# Side-chain changes in a minibinder against a Bacillus group-specific protein

A tyrosine on one of the target's helices was the most distinctive residue of the site, offering both an aromatic face and a hydroxyl group. The target was a group-specific protein from Bacillus, possibly a single domain of it, and the binder was an 88-residue helical minibinder. All structures and binding outcomes here were computed by a prediction model, and none was measured experimentally.

Target sequence: MMVDEDLRCEKCEHFFTYKEIEECKTIYCEKLGILVCEDCDKQMKMNDIEKKEQPIMKKFDNLATTLVSKFHGNKVEEVVLENQNMNELELVSLVSEIVQKEMEETLLSVGEGYASEIMIDSFKDIDYRALIAYYKES

Starting binder sequence: SEENLSPEERKYLRLGQNLLLVMGFSDPKLAKQVSKEEPDEFVNDLIKAGKSPKGAKRAARRFLRKAGASKKEIDFKIEIFEELIAQQ

Predicted complex (target, then binder):
Amino acid sequence: MMVDEDLRCEKCEHFFTYKEIEECKTIYCEKLGILVCEDCDKQMKMNDIEKKEQPIMKKFDNLATTLVSKFHGNKVEEVVLENQNMNELELVSLVSEIVQKEMEETLLSVGEGYASEIMIDSFKDIDYRALIAYYKES
Amino acid sequence: SEENLSPEERKYLRLGQNLLLVMGFSDPKLAKQVSKEEPDEFVNDLIKAGKSPKGAKRAARRFLRKAGASKKEIDFKIEIFEELIAQQ
């Protein structure tokens, strides 16, 4: 079977056959900006699932702040790094607004009930200064 | 309300609440299902379970089962969540 010598999986270096290209088995990983085969895509997705199910490491003194960092930290990091010269009070306000927006979207998925009540009560525990300090050091 | 609970009962109620908090962040659809089905019974089970570590785990398993998780998923998530909570 003919292969395309210019087109390969950038993870494992498998050269794609023309049949694989026709069947759309070349997969673009937007996170890394690379082209991968189906096997590498499945392995990367399994690794992402395992990361989400790993113990939530104690990064902060409370669970709510740790969970925000685990599940919404990319948004917080982006804002912190883009505004490194902003004064602390303004940056805290901006980060808190971003986190609240992410939490509102999550709460829509959870819906009204006991789970959402527990989540809303936890929001007062979020330590925005700790989040900012953490991502400034990254 | 936590005001009528012993310190040990509060510890195990908090374990169950923290498991639900982790679930809300990591699996909102599953947390939604549990919240809809038996919220008062679930809360009462957590309070009753707060008398022992086995009771707290039993309540968490019942919570996950009512939310539709398989036995394999329940066993896996309970092990992870226990580790996360114990590291507090």
């Amino acid at each position: 079977m003919m292969v395309d010598e210019d087109l390969r999986c950038e993870k494992c270096e498998h050269f794609f056959t023309y049949k694989e290209i026709e069947e759309c088995k070349t997969i673009y990983c937007e996170k890394l900006g690379i082209l991968v085969c189906e096997d590498c895509d499945k392995q990367m997705k399994m690794n992402d699932i395992e990361k989400k199910e790993q113990p939530i490491m104690k990064k902060f003194d409370n669970l709510a702040t740790t969970l925000v960092s685990k599940f919404h930290g990319n948004k917080v990091e982006e804002v912190v790094l883009e505004n490194q010269n902003m004064n602390e009070l303004e940056l805290v306000s901006l980060v808190s607004e971003i986190v609240q927006k992410e939490m509102e979207e999550t709460l829509l998925s959870v819906g009204e009930g006991y789970a959402s009540e527990i989540m809303i009560d936890s929001f007062k525990d979020i330590d925005y200064r700790a989040l900012i300090a953490y991502y400034k050091e990254s | 309300s936590e005001e009528n609970l012993s310190p040990e009962e509060r510890k195990y109620l908090r374990l169950g609440q923290n498991l639900l908090l982790v679930m809300g962040f990591s699996d909102p659809k599953l947390a939604k299902q549990v919240s809809k089905e038996e919220p008062d019974e679930f809360v009462n089970d957590l309070i009753k379970a707060g008398k022992s570590p086995k009771g707290a785990k039993r309540a968490a398993r019942r919570f996950l089962r009512k939310a539709g998780a398989s036995k394999k998923e329940i066993d896996f998530k309970i092990e992870i969540f226990e580790e996360l909570i114990a590291q507090q």

The binder's first helix ran from that tyrosine, target Tyr114, across a hydrophobic surface that included target Leu63, Leu67, Phe71 and Met119. Each candidate was made from, and compared with, the best design so far, initially the starting binder.

## 1. Val22Ile and Lys32Arg

The sequence containing Val22Ile and Lys32Arg was predicted to bind about as tightly as the starting binder. In helix 1, Val22 had touched target Leu63 and Leu67, whereas isoleucine kept only Leu67. In helix 2, arginine preserved the lysine's contact with target Val110 and added a hydrogen bond to the backbone of target Ser109. These conservative changes may have been neutral or may have offset each other. Neither was kept.

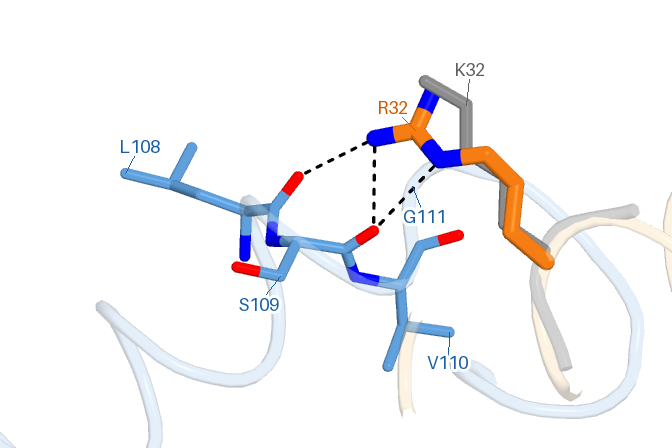
Lys32Arg near target Ser109 and Val110, with the old binder laid onto the new pose; close-ups show old side chains in gray, new ones in orange and target residues in blue. Each close-up shows one of several predicted models, with close polar atoms joined by dashes; only those that persist from model to model count as bonds in the text.

## 2. Asn18Pro

In the model, Asn18Pro appeared to compromise binding severely. Asn18 had rested against target Leu63, and the variant had no reliable pose. Proline lacks the backbone hydrogen needed for helical hydrogen bonding, so it probably distorted helix 1, which supplied much of the interface. The change was discarded.

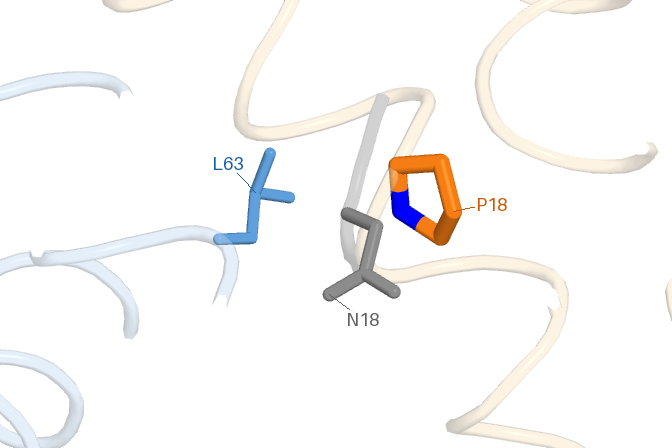
Asn18Pro beside target Leu63, with the variant laid onto the earlier design's pose.

## 3. Phe25Trp and Leu84Ile

The Phe25Trp, Leu84Ile mutant looked like a step backward in predicted binding. In helix 1, tryptophan met the same target residues as phenylalanine: Leu67, Val68, Phe71, His72, Met103 and Met119. The binder shifted, however. Leu84 in helix 5 had only grazed target Met57, whereas isoleucine lay against target Leu63, Thr66, Leu67 and Lys70, and binder Gln88 gained a backbone hydrogen bond with target Asn62. The larger ring may have forced a less favorable seating, but either change could have been responsible. Both were dropped.

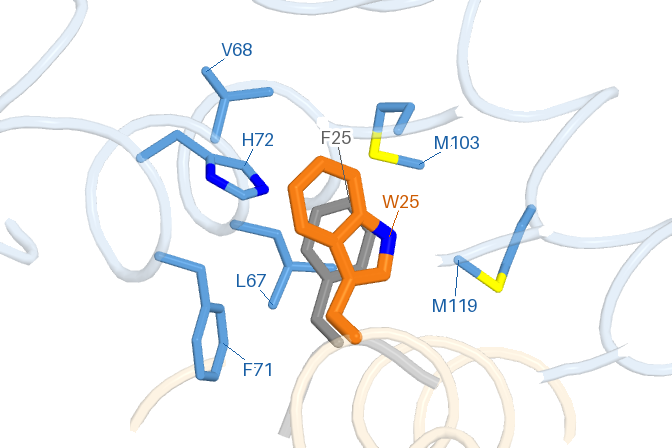
Phe25Trp among target Leu67, Val68, Phe71, His72, Met103 and Met119.

## 4. Gln17Ala and Leu84Ile

Gln17Ala and Leu84Ile were introduced, and the predicted outcome was a steep decline. The model could no longer place the binder with confidence. Gln17 in helix 1 had hydrogen-bonded to target Tyr114 and touched target Ile118, and alanine cannot form that side-chain bond. Since the previous candidate had docked with Ile84, losing the glutamine was the likelier cause, although it was not tested alone. Neither change was retained.

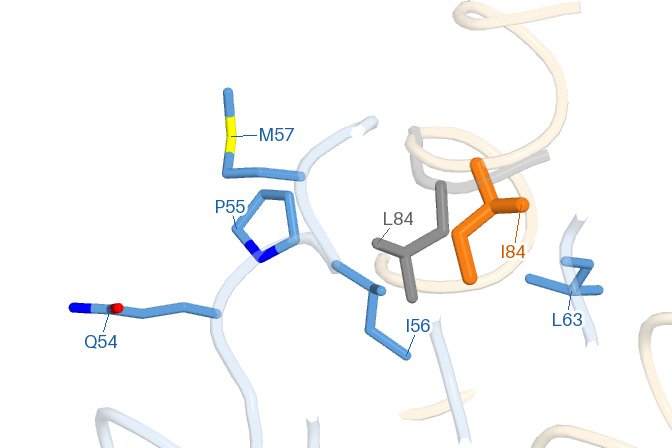
Leu84Ile near target Ile56, Met57 and Leu63, with the variant laid onto the earlier design's pose.

## 5. Leu21Ile and Phe42Arg

In this binder, Leu21Ile with Phe42Arg sharply reduced predicted binding. No dependable pose emerged. Leu21 in helix 1 had sat among target Leu63, Leu67, Ile118, Met119 and Ser122, where isoleucine's branch near the backbone might fit poorly. Phe42 in helix 3 had no stable target contact, but replacing its ring with a charge could have disturbed the binder's fold. The effects could not be separated, and both changes were discarded.

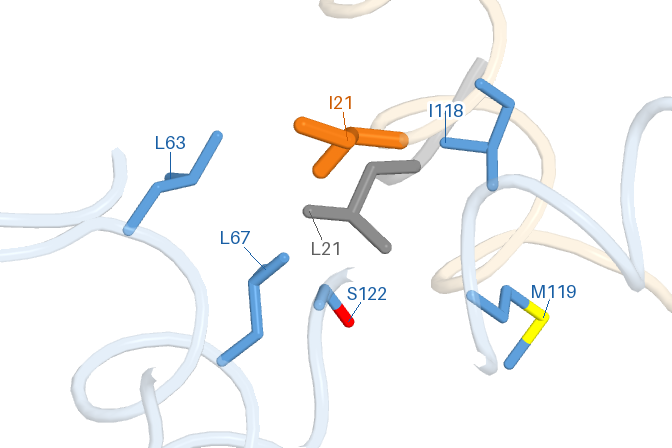
Leu21Ile among target Leu63, Leu67, Ile118, Met119 and Ser122, with the variant laid onto the earlier design's pose.

## 6. Ala31Arg

The sequence containing Ala31Arg was predicted to bind more loosely. Ala31 in helix 2 had just brushed target Ala115, while arginine reached target Thr106 and Val110. The pose moved, creating contacts such as binder Asp40 with target Tyr114, but binder Phe25 lost target Val68, His72 and Met119. The long side chain seemed to trade central hydrophobic packing for peripheral contacts, so alanine stayed.

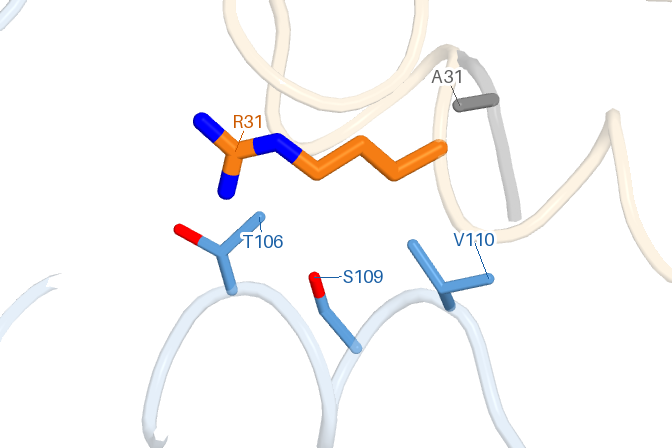
Ala31Arg near target Thr106, Ser109 and Val110, with the old binder laid onto the new pose.

## 7. Gly24Lys

According to the prediction, Gly24Lys badly compromised binding. Gly24 in helix 1 had lain just within reach of target Thr106, Val110 and Met119, and the lysine variant gave no trustworthy pose. This close, largely nonpolar spot probably could not house a long, charged side chain. Glycine was retained.

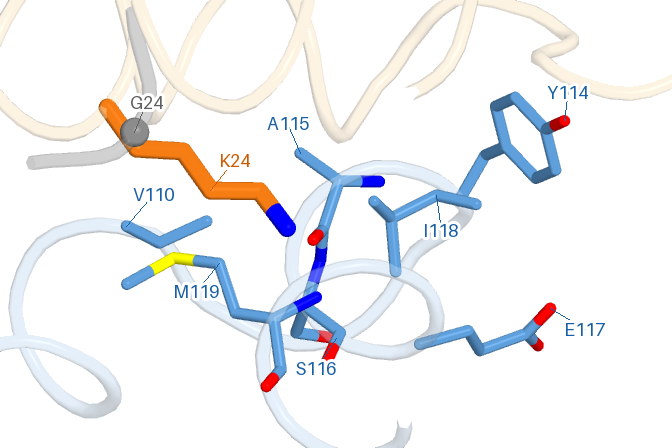
Gly24Lys near target Val110, Ala115 and Met119, with the variant laid onto the earlier design's pose.

## 8. Leu20Tyr and Phe42Ile

The Leu20Tyr, Phe42Ile mutant looked like a large step backward in modelled binding. Its position on the target was uncertain. Leu20 in helix 1 had leaned on target Tyr114, which a rigid aromatic ring might have crowded. As in candidate 5, however, binder Phe42 was also replaced, so damage to the fold remained possible. Neither change was kept.

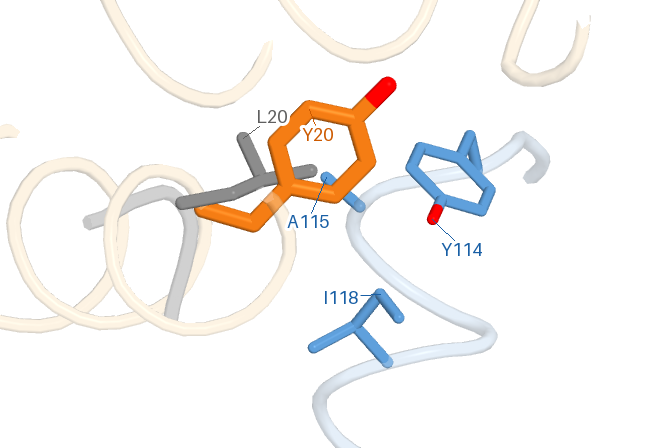
Leu20Tyr near target Tyr114, Ala115 and Ile118, with the variant laid onto the earlier design's pose.

## 9. Glu38Met and Lys77Gln

Glu38Met and Lys77Gln were introduced, and the predicted outcome was a large improvement. Neither position, in helices 3 and 5 respectively, held a lasting target contact before or after. The pose shifted, and binder Leu20 gained target Ile118. Removing these charges may have altered how the binder's helices settled, but the contacts did not explain the size of the gain. This candidate became the best design so far.

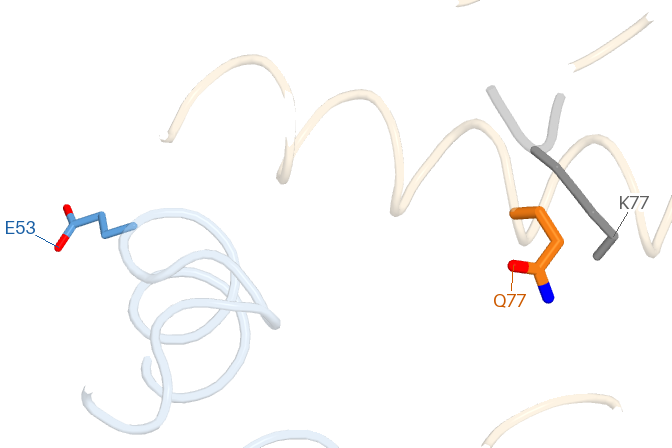
Lys77Gln with target Glu53.

## 10. Ala56Lys and Glu73Gln

In this binder, Ala56Lys with Glu73Gln boosted predicted binding. These positions, in helices 4 and 5, also had no persistent target contact in either form. Elsewhere, binder Ser35 gained target Gly113, and binder Leu84 and Gln87 gained target Met57. Both changes made the binder more positive, which might suit an acidic target, though the cause was unresolved. Both were carried forward.

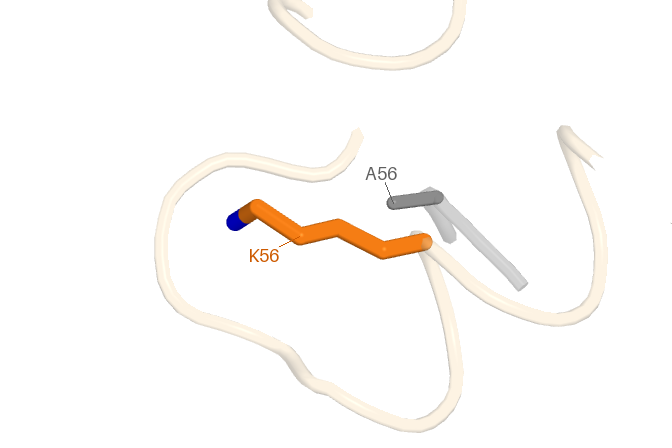
Ala56Lys, with no target residue close enough to be drawn.

## 11. Lys32Val

The sequence containing Lys32Val was predicted to bind much more loosely. Valine still touched target Val110, but binder Leu20, Pro28 and Ser35 lost target Ile118, Thr106 and Gly113, respectively. Arginine had been tolerated here in candidate 1, suggesting that length, positive charge or helix preference mattered, all of which valine lacks. Lysine stayed.

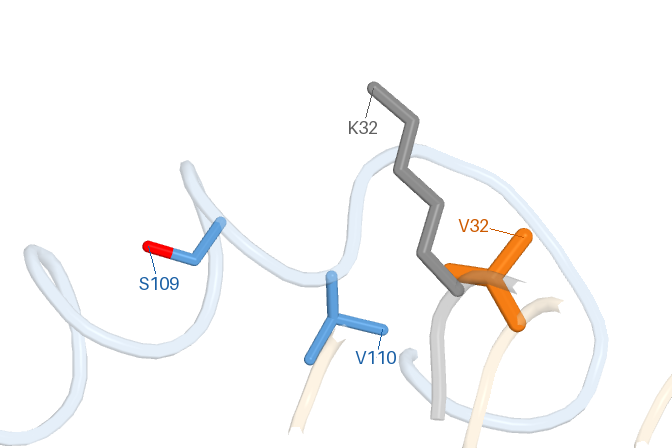
Lys32Val beside target Ser109 and Val110.

## 12. Ser35Trp

In the model, Ser35Trp appeared to compromise binding. Ser35, in a binder loop, had touched target Gly113 and hydrogen-bonded to the backbone of target Ala115. Tryptophan lost the bond and only skimmed Ala115, while binder Leu20 gained that residue and binder Leu21 lost target Ile118. A small polar side chain apparently suited this stretch of target backbone better. The change was dropped.

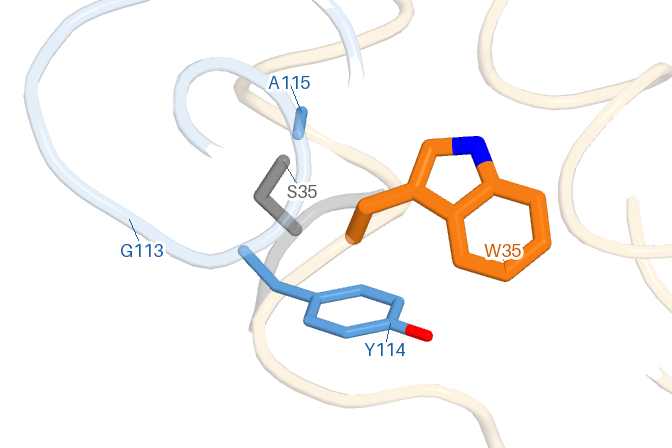
Ser35Trp near target Gly113, Tyr114 and Ala115.

## 13. Pro39Phe

The Pro39Phe mutant looked like an improvement in predicted binding. Both residues, in helix 3, lay against target Tyr114, but phenylalanine probably offered its ring a broader, aromatic partner. Binder Lys36 also gained Tyr114, while binder Leu20 exchanged target Ile118 for Ala115. Binder Pro28 gained target Val110 as binder Ala31 lost it, and binder Ser35 left target Gly113. This candidate became the best design so far.

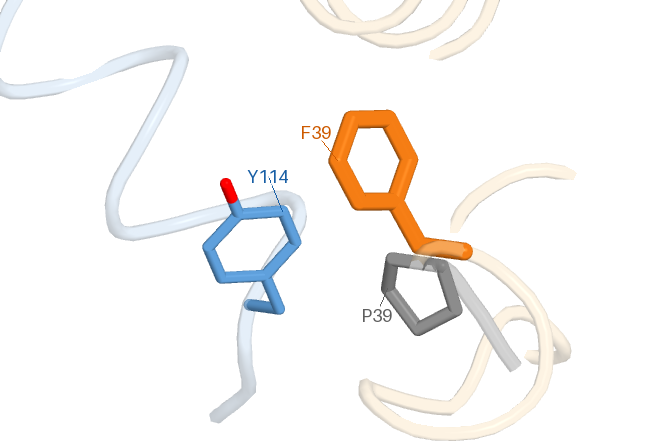
Pro39Phe beside target Tyr114.

## 14. Gly24Ala and Lys56Ala

Gly24Ala and Lys56Ala were introduced, with essentially no change in predicted binding. Ala24 packed against target Met119, which glycine had scarcely reached, suggesting room for a methyl group where lysine had fared badly. Binder position 56 remained without a stable target contact. Its reversal hinted that Lys56 was dispensable, unless Ala24 masked a loss. Neither change was adopted.

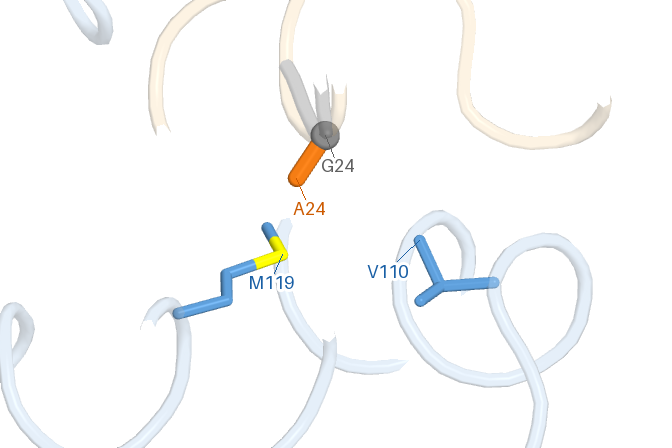
Gly24Ala near target Val110 and Met119.

## 15. Glu83Gln and Leu84Met

In this binder, Glu83Gln with Leu84Met did not appreciably alter predicted binding. Glu83 in helix 5 had hydrogen-bonded to the backbone of target Ile56 and Met57; glutamine kept the Ile56 bond and touched target Pro55. Met84 retained the leucine's contact with target Met57 but lost target Leu63, and binder Gln87 lost its backbone bond to Met57. This target loop seemed to accept more than one arrangement. The changes were not kept.

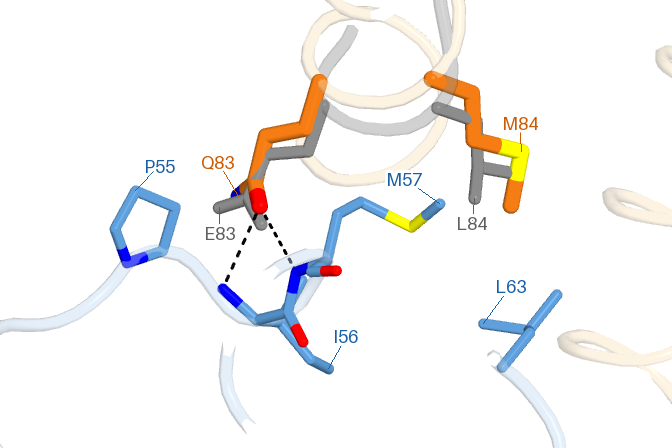
Glu83Gln and Leu84Met near target Pro55, Ile56, Met57 and Leu63.

## 16. Phe25Met

The sequence containing Phe25Met was predicted to bind about equally tightly. Methionine kept target Leu67, Val68, Phe71 and Met103, gave up His72 and Met119, and reached Phe123. A flexible hydrophobic chain apparently filled this pocket about as well as the ring. Phenylalanine was retained.

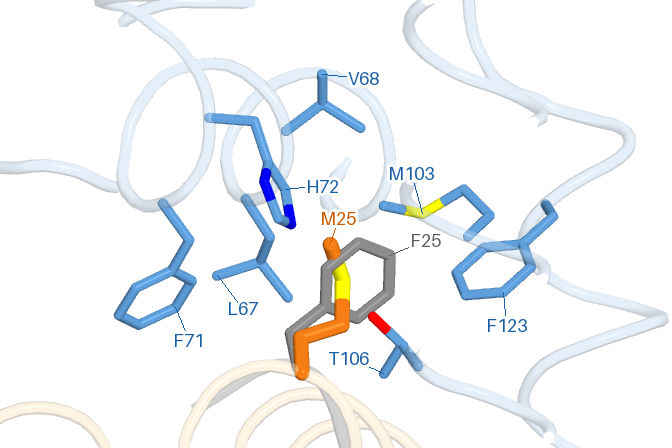
Phe25Met among target Leu67, Val68, Phe71, Met103 and Phe123.

## 17. Leu20Phe and Pro28Val

According to the prediction, Leu20Phe with Pro28Val severely compromised binding. In helix 2, valine kept the proline's contacts with target Thr106, Ser109 and Val110. Phe20 added target Ile118 to the leucine's Tyr114 and Ala115, but binder Gln17 lost both its hydrogen bond to Tyr114 and its contact with Ile118. The ring may have displaced the glutamine, consistent with candidates 4 and 8, although Pro28Val could have contributed. Both changes were discarded.

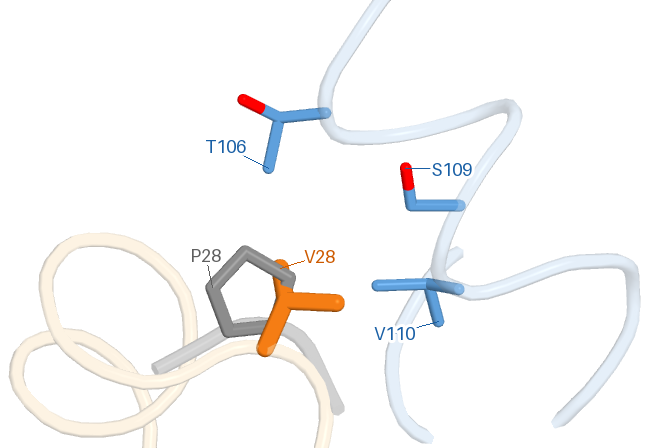
Pro28Val near target Thr106, Ser109 and Val110.

## The resulting design and what the target favors

The best design overall was candidate 13, carrying Glu38Met, Pro39Phe, Ala56Lys, Glu73Gln and Lys77Gln. It was predicted to bind far better than the starting binder, with a confidently modelled interface.

Final binder sequence: SEENLSPEERKYLRLGQNLLLVMGFSDPKLAKQVSKEMFDEFVNDLIKAGKSPKGKKRAARRFLRKAGASKKQIDFQIEIFEELIAQQ

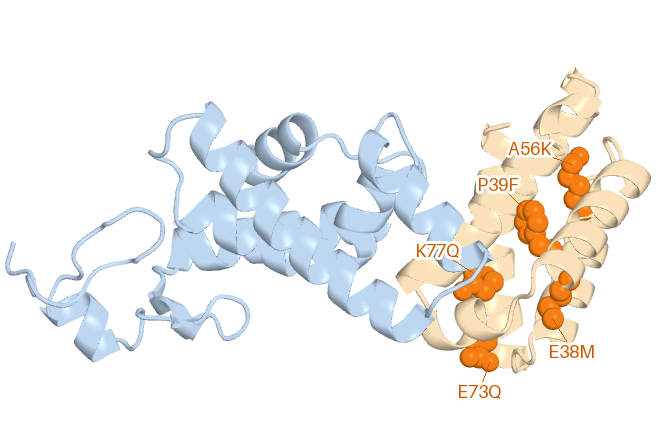
The whole final complex, with the target in pale blue, the binder in pale orange and side chains differing from the start as orange spheres.

The predictions favored an intact helix 1 bearing Leu21 and a phenylalanine or methionine at position 25 against the target's hydrophobic surface, with glycine or alanine at position 24. Around target Tyr114, they favored a hydrogen-bonding Gln17, an aliphatic Leu20 and an aromatic Phe39, although the evidence for positions 17, 20 and 21 came from paired changes. Near target Val110 and Ala115, the binder did best with a small residue at 31, a long basic one at 32 and serine at 35. Helix 5 met the target's Ile56–Met57 loop with polar residues at 83 and 87 and a hydrophobic one at 84, and tolerated conservative changes. Paired changes outside the interface also helped, for reasons that remained unclear.

The predictions argued against proline within helix 1, long or bulky side chains at 24, 31 and 35, and valine at 32. Less certainly, they disfavored aromatic rings at 20, tryptophan at 25 and replacement of Phe42. Added contacts were a poor guide when they came at the expense of the packing around binder Phe25 or the hydrogen bond to target Tyr114.